# A nanobody against the MPP2 SH3 domain

An exposed tryptophan, flanked by loops rich in aspartate, marks this site on the SH3 domain of human MAGUK p55 subfamily member 2 (MPP2). The binder is a nanobody. Every structure and effect described here is predicted, and none comes from a binding measurement.

Target sequence: PRQVFVKCHFDYDPARDSLIPCKEAGLRFNAGDLLQIVNQDDANWWQACHVEGGSAGLIPSQLLEEKRK

Starting nanobody: QVQLQESGGGLVQPGGSLRLSCAASGFTFSKNSMYWVRQAPEKGLEWVSTILVIRGIKYYKDSVKGRFTVSRDNAKNTLYLQMNSLKPEDAAQYYCAKPRGGGYYSDGDLDPGLYRGQGTQVTVSS

Co-folded model of the target and the binder:
Amino acid sequence: PRQVFVKCHFDYDPARDSLIPCKEAGLRFNAGDLLQIVNQDDANWWQACHVEGGSAGLIPSQLLEEKRK
Amino acid sequence: QVQLQESGGGLVQPGGSLRLSCAASGFTFSKNSMYWVRQAPEKGLEWVSTILVIRGIKYYKDSVKGRFTVSRDNAKNTLYLQMNSLKPEDAAQYYCAKPRGGGYYSDGDLDPGLYRGQGTQVTVSS
């Protein structure tokens, strides 16, 4: 199985996201962070974790797609 | 193009049950998270439940947890909400909804981030 990694180009705070279904399920990140994407089956909410460790959380797929248009 | 059609609402007594359905088209249903939201008169749009594509992942507003169950049938492009032990405060227009994208910064306002249907009315009275 391939590992999928992304480098974040923006900040994301689940507390500010009105669409995340559970704030505690979200993964906060900042621009420059490296994330491992562990699940992309849901088109809206990917699961990811920081490469440095920690639990996986939900991140918005739209904000991570560089070809979003 | 996104089309969502809710049905199954009605009038029930407190403690009663209803099952809502939502027929979806115009997008790949099986790859999208789906939401139930509701609106009572004079109130804003309130989140009720979300079901993700990832098996077993469902979320509920605290006040409906244990009473409502969200489910989906990807073969029929249909979203369901089983509502048990209904209370007067559950009365509202219920909407099936799909995110416009994979997240939205709106500081509490759900409307800009969702496609939703016309809704189905749930009325709870003695």

Numbering is sequential along each chain and follows no antibody scheme. Residues belong to the nanobody unless marked as the target's.

The tryptophan, target Trp45, hydrogen bonds to Tyr35 and lies against Leu52. On one side, CDR1 and CDR2 meet target Asp41 to Asn44. On the other, CDR3 follows the target loop from Tyr12 to Leu19. Each step makes one or more replacements in the template, the best design so far, and is compared with it.

## CDR2 and the two acidic loops

The first step is V53A, at a CDR2 valine that rests against target Asp41 and Asp42 and bonds to the latter through its backbone. The predicted effect is positive, and the variant becomes the template. Alanine gives up target Asp41 but keeps both interactions with target Asp42. A small side chain probably fits more comfortably against this charged turn.

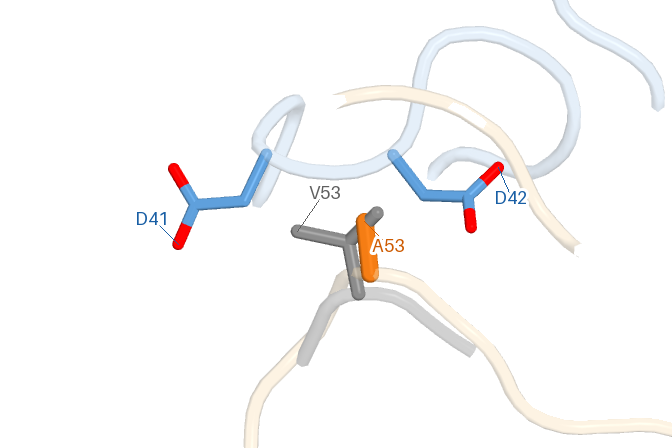
V53A beside target Asp41 and Asp42, with the old side chain gray, the new one orange and target residues blue. The close-ups each come from a single predicted structure, whose polar contacts are dashed; the discussion ignores those that don't recur across predictions.

N32Q+A53V+Y105L restores that valine, lengthens Asn32 at the fringe of target Asp42 to Asn44, and replaces a tyrosine lying on target Tyr12, Arg16 and Asp17. The set is computed to be strongly unfavorable. Gln32 stays peripheral, and Leu105 trades the ring's packing for a backbone hydrogen bond with target Ser18. Both the valine and the lost ring may contribute, but their shares cannot be separated.

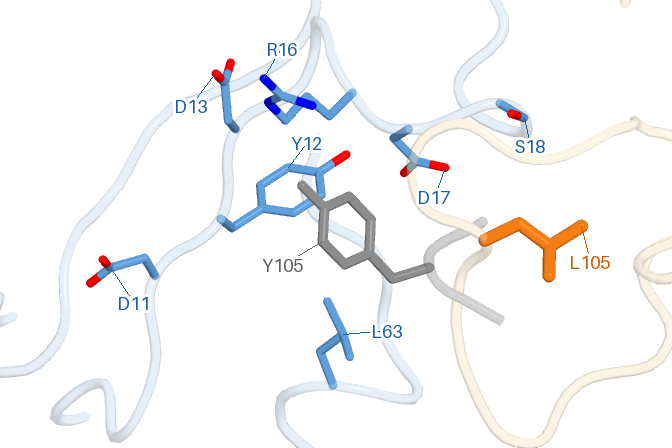
Y105L with nearby target residues, including Tyr12, Arg16, Asp17 and Ser18.

A53T puts a branched, polar side chain where alanine touches target Asp42. Here the predicted effect is slightly negative, so alanine stays. Threonine adds hydrogen bonds to target Asp41 and Asp42, but these may not repay the cost of fitting the branch and stripping water from the hydroxyl.

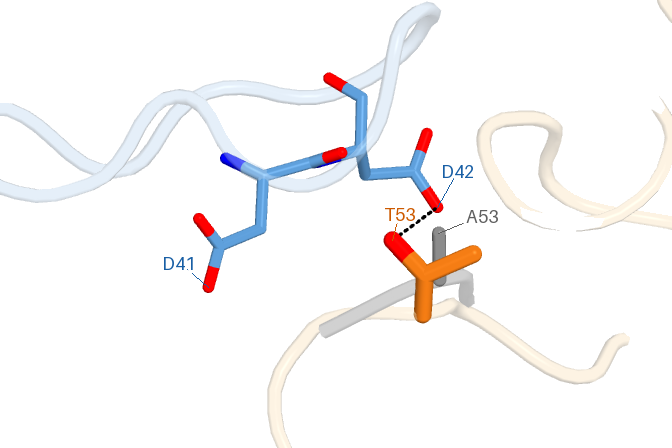
A53T next to target Asp41 and Asp42.

## CDR3 along target Tyr12 to Leu19

G108T replaces a glycine whose backbone bonds to target Ser18. It is computed to be unfavorable. The threonine makes no lasting contact, Ser106 also loses target Ser18, and Gly102 picks up target Ser61 and Gln62. In this template, the replacement seems to shift CDR3 along the surface.

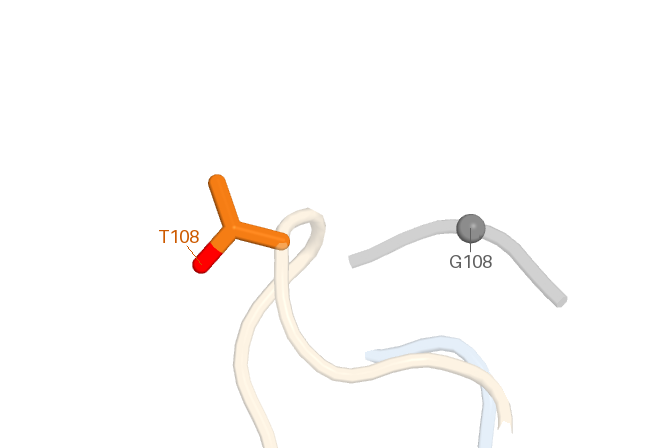
G108T, with the old binder laid onto the new pose and no target residue close enough to draw.

Gly113 only grazes target Leu19, and G113L gives it a hydrophobic side chain. The predicted effect is neutral, leaving the template unchanged. Leucine reaches target Ser18 and Leu19, while Tyr35 and Pro99 also close on the latter. Losses elsewhere, including the bond from Ser106 to target Ser18, may offset this packing.

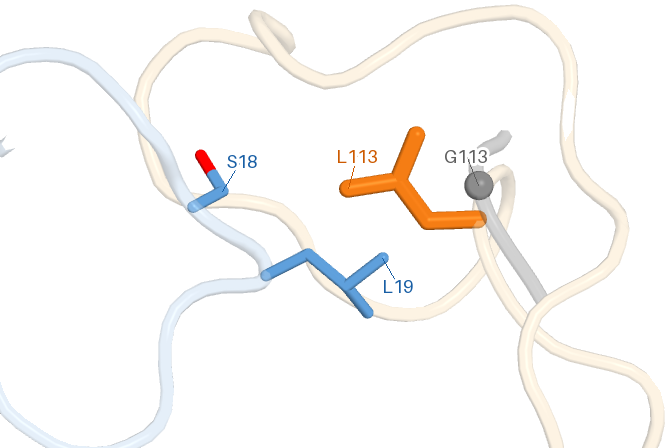
G113L beside target Ser18 and Leu19.

Y105G removes the ring that covers target Tyr12, Arg16 and Asp17. Its predicted effect is probably negative. The glycine ends up loosely near target Leu63 and Glu66, and Ser106 switches from target Ser18 to Glu66. The ring may have been holding this flexible loop in place.

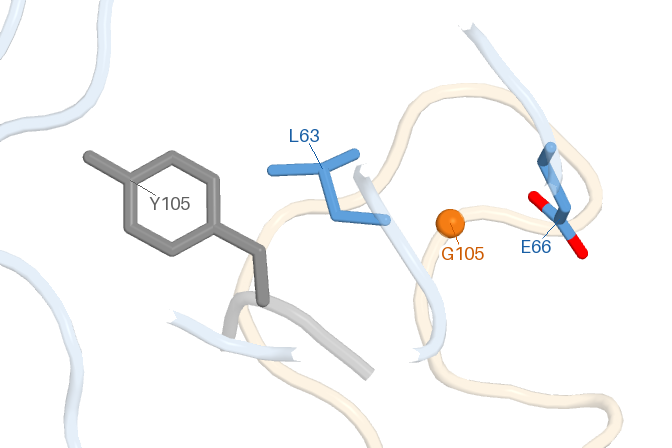
Y105G near target Leu63 and Glu66, with the old binder laid onto the new pose.

## The center, at target Trp45

Y35I replaces the tyrosine that hydrogen bonds to both target Trp45 and the backbone of target Leu19. This is computed to be highly unfavorable. Isoleucine holds no stable contact, and Leu52 comes off target Trp45 too. A shorter side chain without a hydroxyl presumably cannot bridge the two halves of the site.

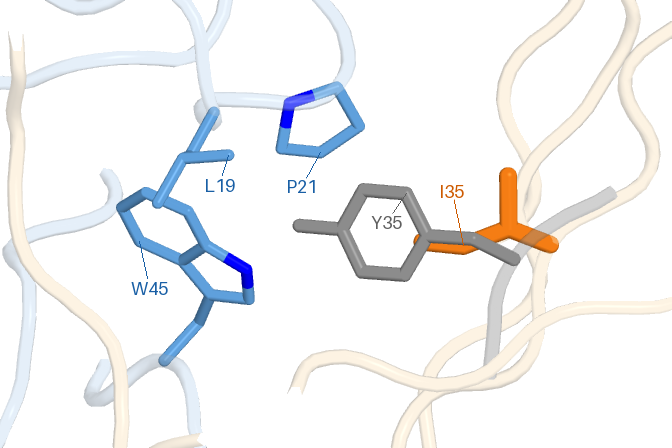
Y35I with target Leu19, Pro21 and Trp45.

## The body of CDR3

G101P+G103P+G108T replaces three glycines: Gly101 skims target Gln62, Gly103 skims target Gln62 and Glu66, and Gly108 bonds to target Ser18. The predicted effect is positive, and all three enter the template. The prolines remain marginal contacts, and Thr108 keeps the backbone bond this time. Arg100 gains a backbone bond to target Gln62 and Tyr104 bonds to target Asp17, while Tyr105 leaves target Arg16 and Asp17. A stiffer loop may lose less freedom on binding, though no single replacement can take the credit.

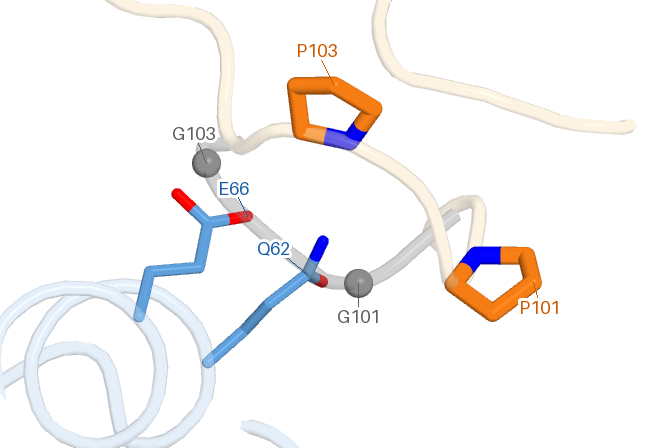
G101P and G103P near target Gln62 and Glu66.

L110Y enlarges a leucine in glancing contact with target Ser18 and Leu19. The replacement is computed to be unfavorable. Tyrosine merely brushes target Ser18, and contacts shuffle as far away as CDR1 and CDR2, without clearly explaining the loss.

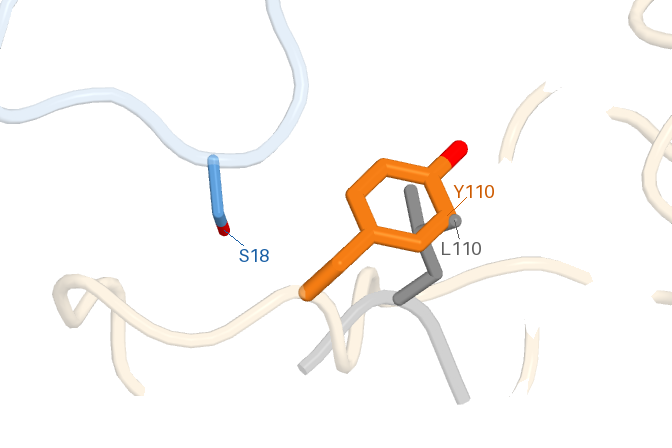
L110Y beside target Ser18, with the old binder laid onto the new pose.

## Around target Asp42 to Asn44

In S33A+P103A+G113L, the best-connected old residue is Ser33, which bonds to target Asp42 and Asn44 and rests on the latter. Pro103 lies loosely by target Gln62 and Glu66, and Gly113 by target Leu19. The predicted effect is strongly negative, and no reliable binding pose emerges. Losing the serine hydroxyl is a plausible cause, but so is loosening the loop at position 103.

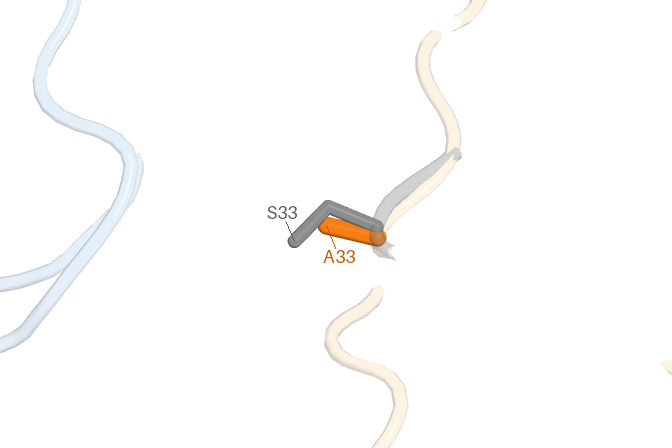
S33A, with the old binder laid onto the new pose and no target residue in range.

K31I+S33V+D107W alters the same serine along with Lys31, whose backbone pairs with target Ala43, and Asp107, which forms a salt bridge with target Arg16. Together they are computed to be very unfavorable. The nanobody can no longer be placed with confidence. Three hydrophobic side chains probably suit these polar contacts poorly, although their individual costs are unknown.

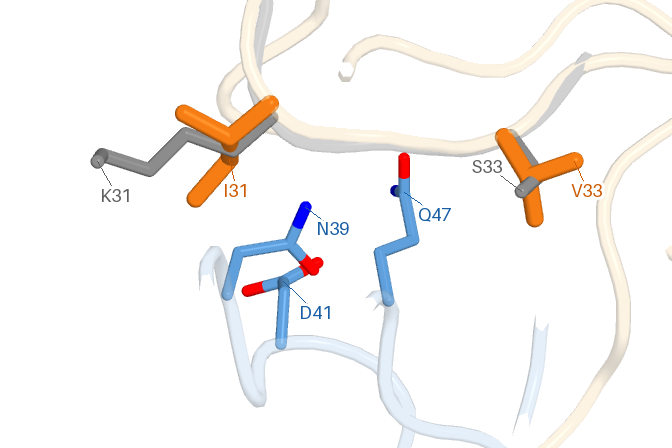
K31I and S33V with target Asn39, Asp41 and Gln47, the old binder laid onto the new pose.

A53Y introduces an aromatic ring where alanine sits against target Asp42. The predicted effect is large and negative, with no trustworthy pose from which to read contacts. Since valine and threonine also trail alanine, limited room is the simplest explanation.

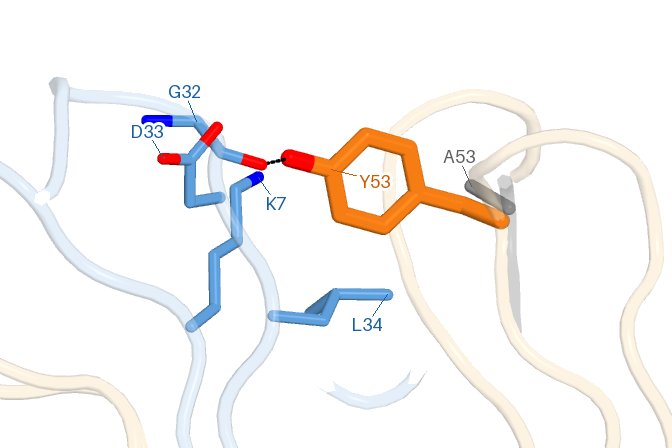
A53Y with target Lys7, Gly32, Asp33 and Leu34, the old binder laid onto the new pose.

## CDR3 at target Ser18 and Leu19

G113L is now made in the proline-bearing template, where Gly113 still hardly reaches target Leu19. It is computed to be favorable and is carried forward. Leu113, Tyr35, Pro99 and Leu110 gather around target Leu19 as Tyr104 leaves it. The same replacement was neutral earlier, so burying this target leucine may pay only when the loop is suitably shaped.

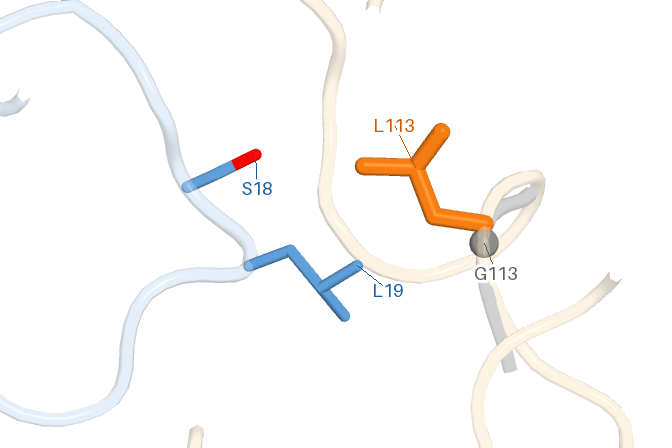
G113L with target Ser18 and Leu19.

D109N removes the charge from an aspartate that is only just in touch with target Ser18. The predicted effect is negligible, and aspartate stays. Asparagine is equally peripheral, though contacts near the target's Gln62 helix rearrange. The charge appears to matter little here.

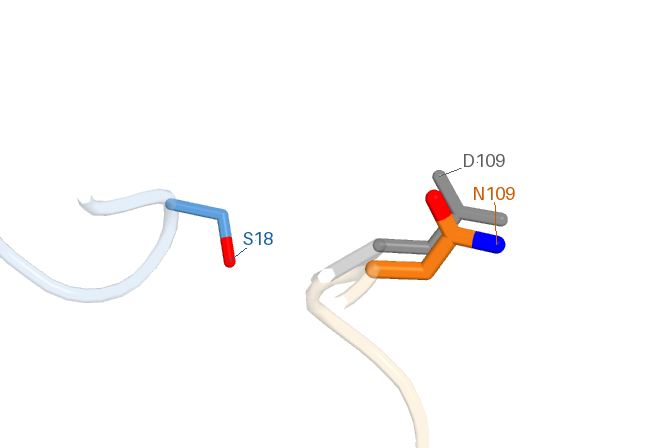
D109N beside target Ser18.

T108G returns glycine to a position that bonds to target Ser18 through its backbone. This is computed to be about neutral, so the template keeps threonine. The bond survives, and Tyr105 gains contacts with target Tyr12, Asp13 and Arg16. Threonine thus looks dispensable here and was unfavorable alone, which points to one or both prolines as the source of the earlier gain.

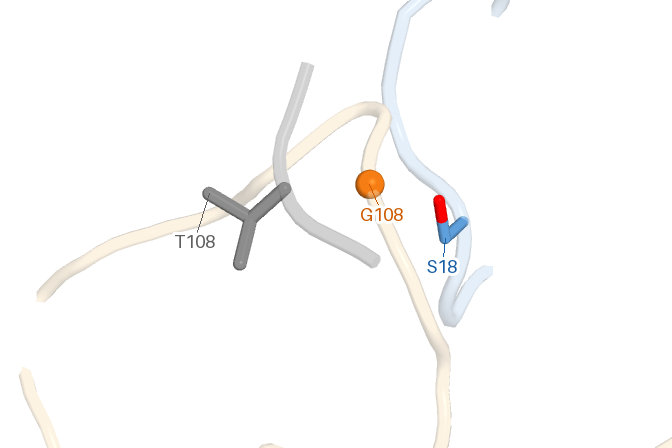
T108G beside target Ser18.

## CDR3 beside the target helix

R100G strips the side chain from an arginine in faint contact with target Gln62. The predicted effect is negative. Glycine is just as marginal, but Pro99 leaves target Leu19 and Gly102 loses its bond to target Gln62, despite new contacts for Tyr104. Extra flexibility may be responsible, as may the loss of a positive charge near an acidic site.

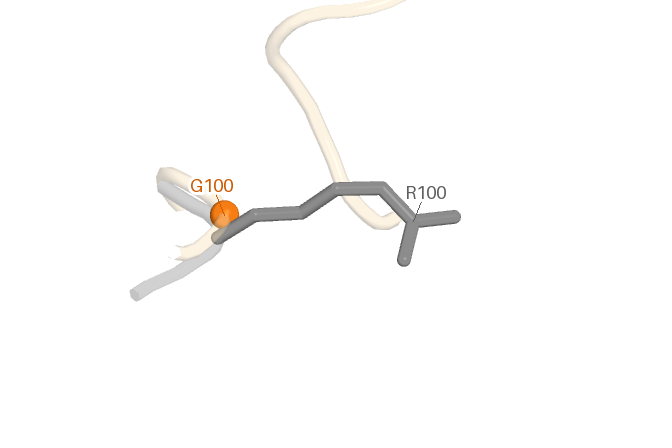
R100G, with no target residue near enough to be shown.

G56N+P103A+P112E changes Gly56 and Pro112, neither in sustained contact with the target, and Pro103, which now leans on target Leu63. The combination is computed to be unfavorable. Asn56 and Glu112 find no partner, Ala103 leaves target Leu63, and Gly102 loses target Gln62. Removing two prolines may relax CDR3, but an effect of Asn56 on the CDR2 turn cannot be excluded.

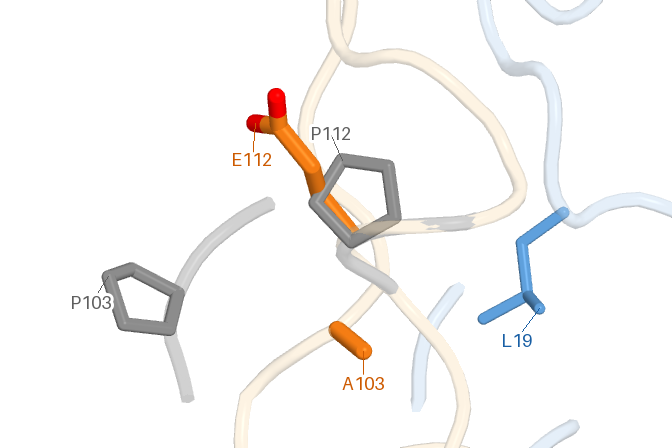
P103A and P112E with target Leu19, the old binder laid onto the new pose.

## The whole interface

The best design is V53A+G101P+G103P+G108T+G113L. Relative to the start, the combined predicted effect is strongly positive, and the interface is modelled with confidence.

Final nanobody: QVQLQESGGGLVQPGGSLRLSCAASGFTFSKNSMYWVRQAPEKGLEWVSTILAIRGIKYYKDSVKGRFTVSRDNAKNTLYLQMNSLKPEDAAQYYCAKPRPGPYYSDTDLDPLLYRGQGTQVTVSS

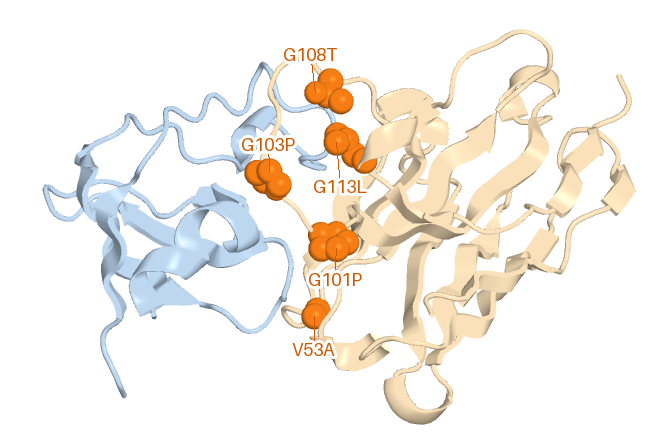
The final complex, with the target pale blue, the binder pale orange and side chains that differ from the start as orange spheres.

The predictions favor a tyrosine at position 35, bridging target Trp45 and the backbone of target Leu19. Around it, Leu52 covers target Trp45 and Leu58, and Trp47, Thr50 and Tyr59 enclose target Pro21, although these four nanobody residues were never varied. Against target Asp42, position 53 does best with a side chain as small as alanine. The polar contacts of Ser33 with target Asn44 and of Asp107 with target Arg16 look worth keeping, though the evidence comes only from combined replacements.

In CDR3, the predictions favor the proline pair at 101 and 103, arginine over glycine at 100, and, once the prolines are present, a leucine at 113 to help bury target Leu19. In that setting, position 108 tolerates glycine and 109 asparagine. They disfavor bulk at 53, tyrosine at 110, isoleucine at 35, and exchanging several polar contact residues for hydrophobic ones.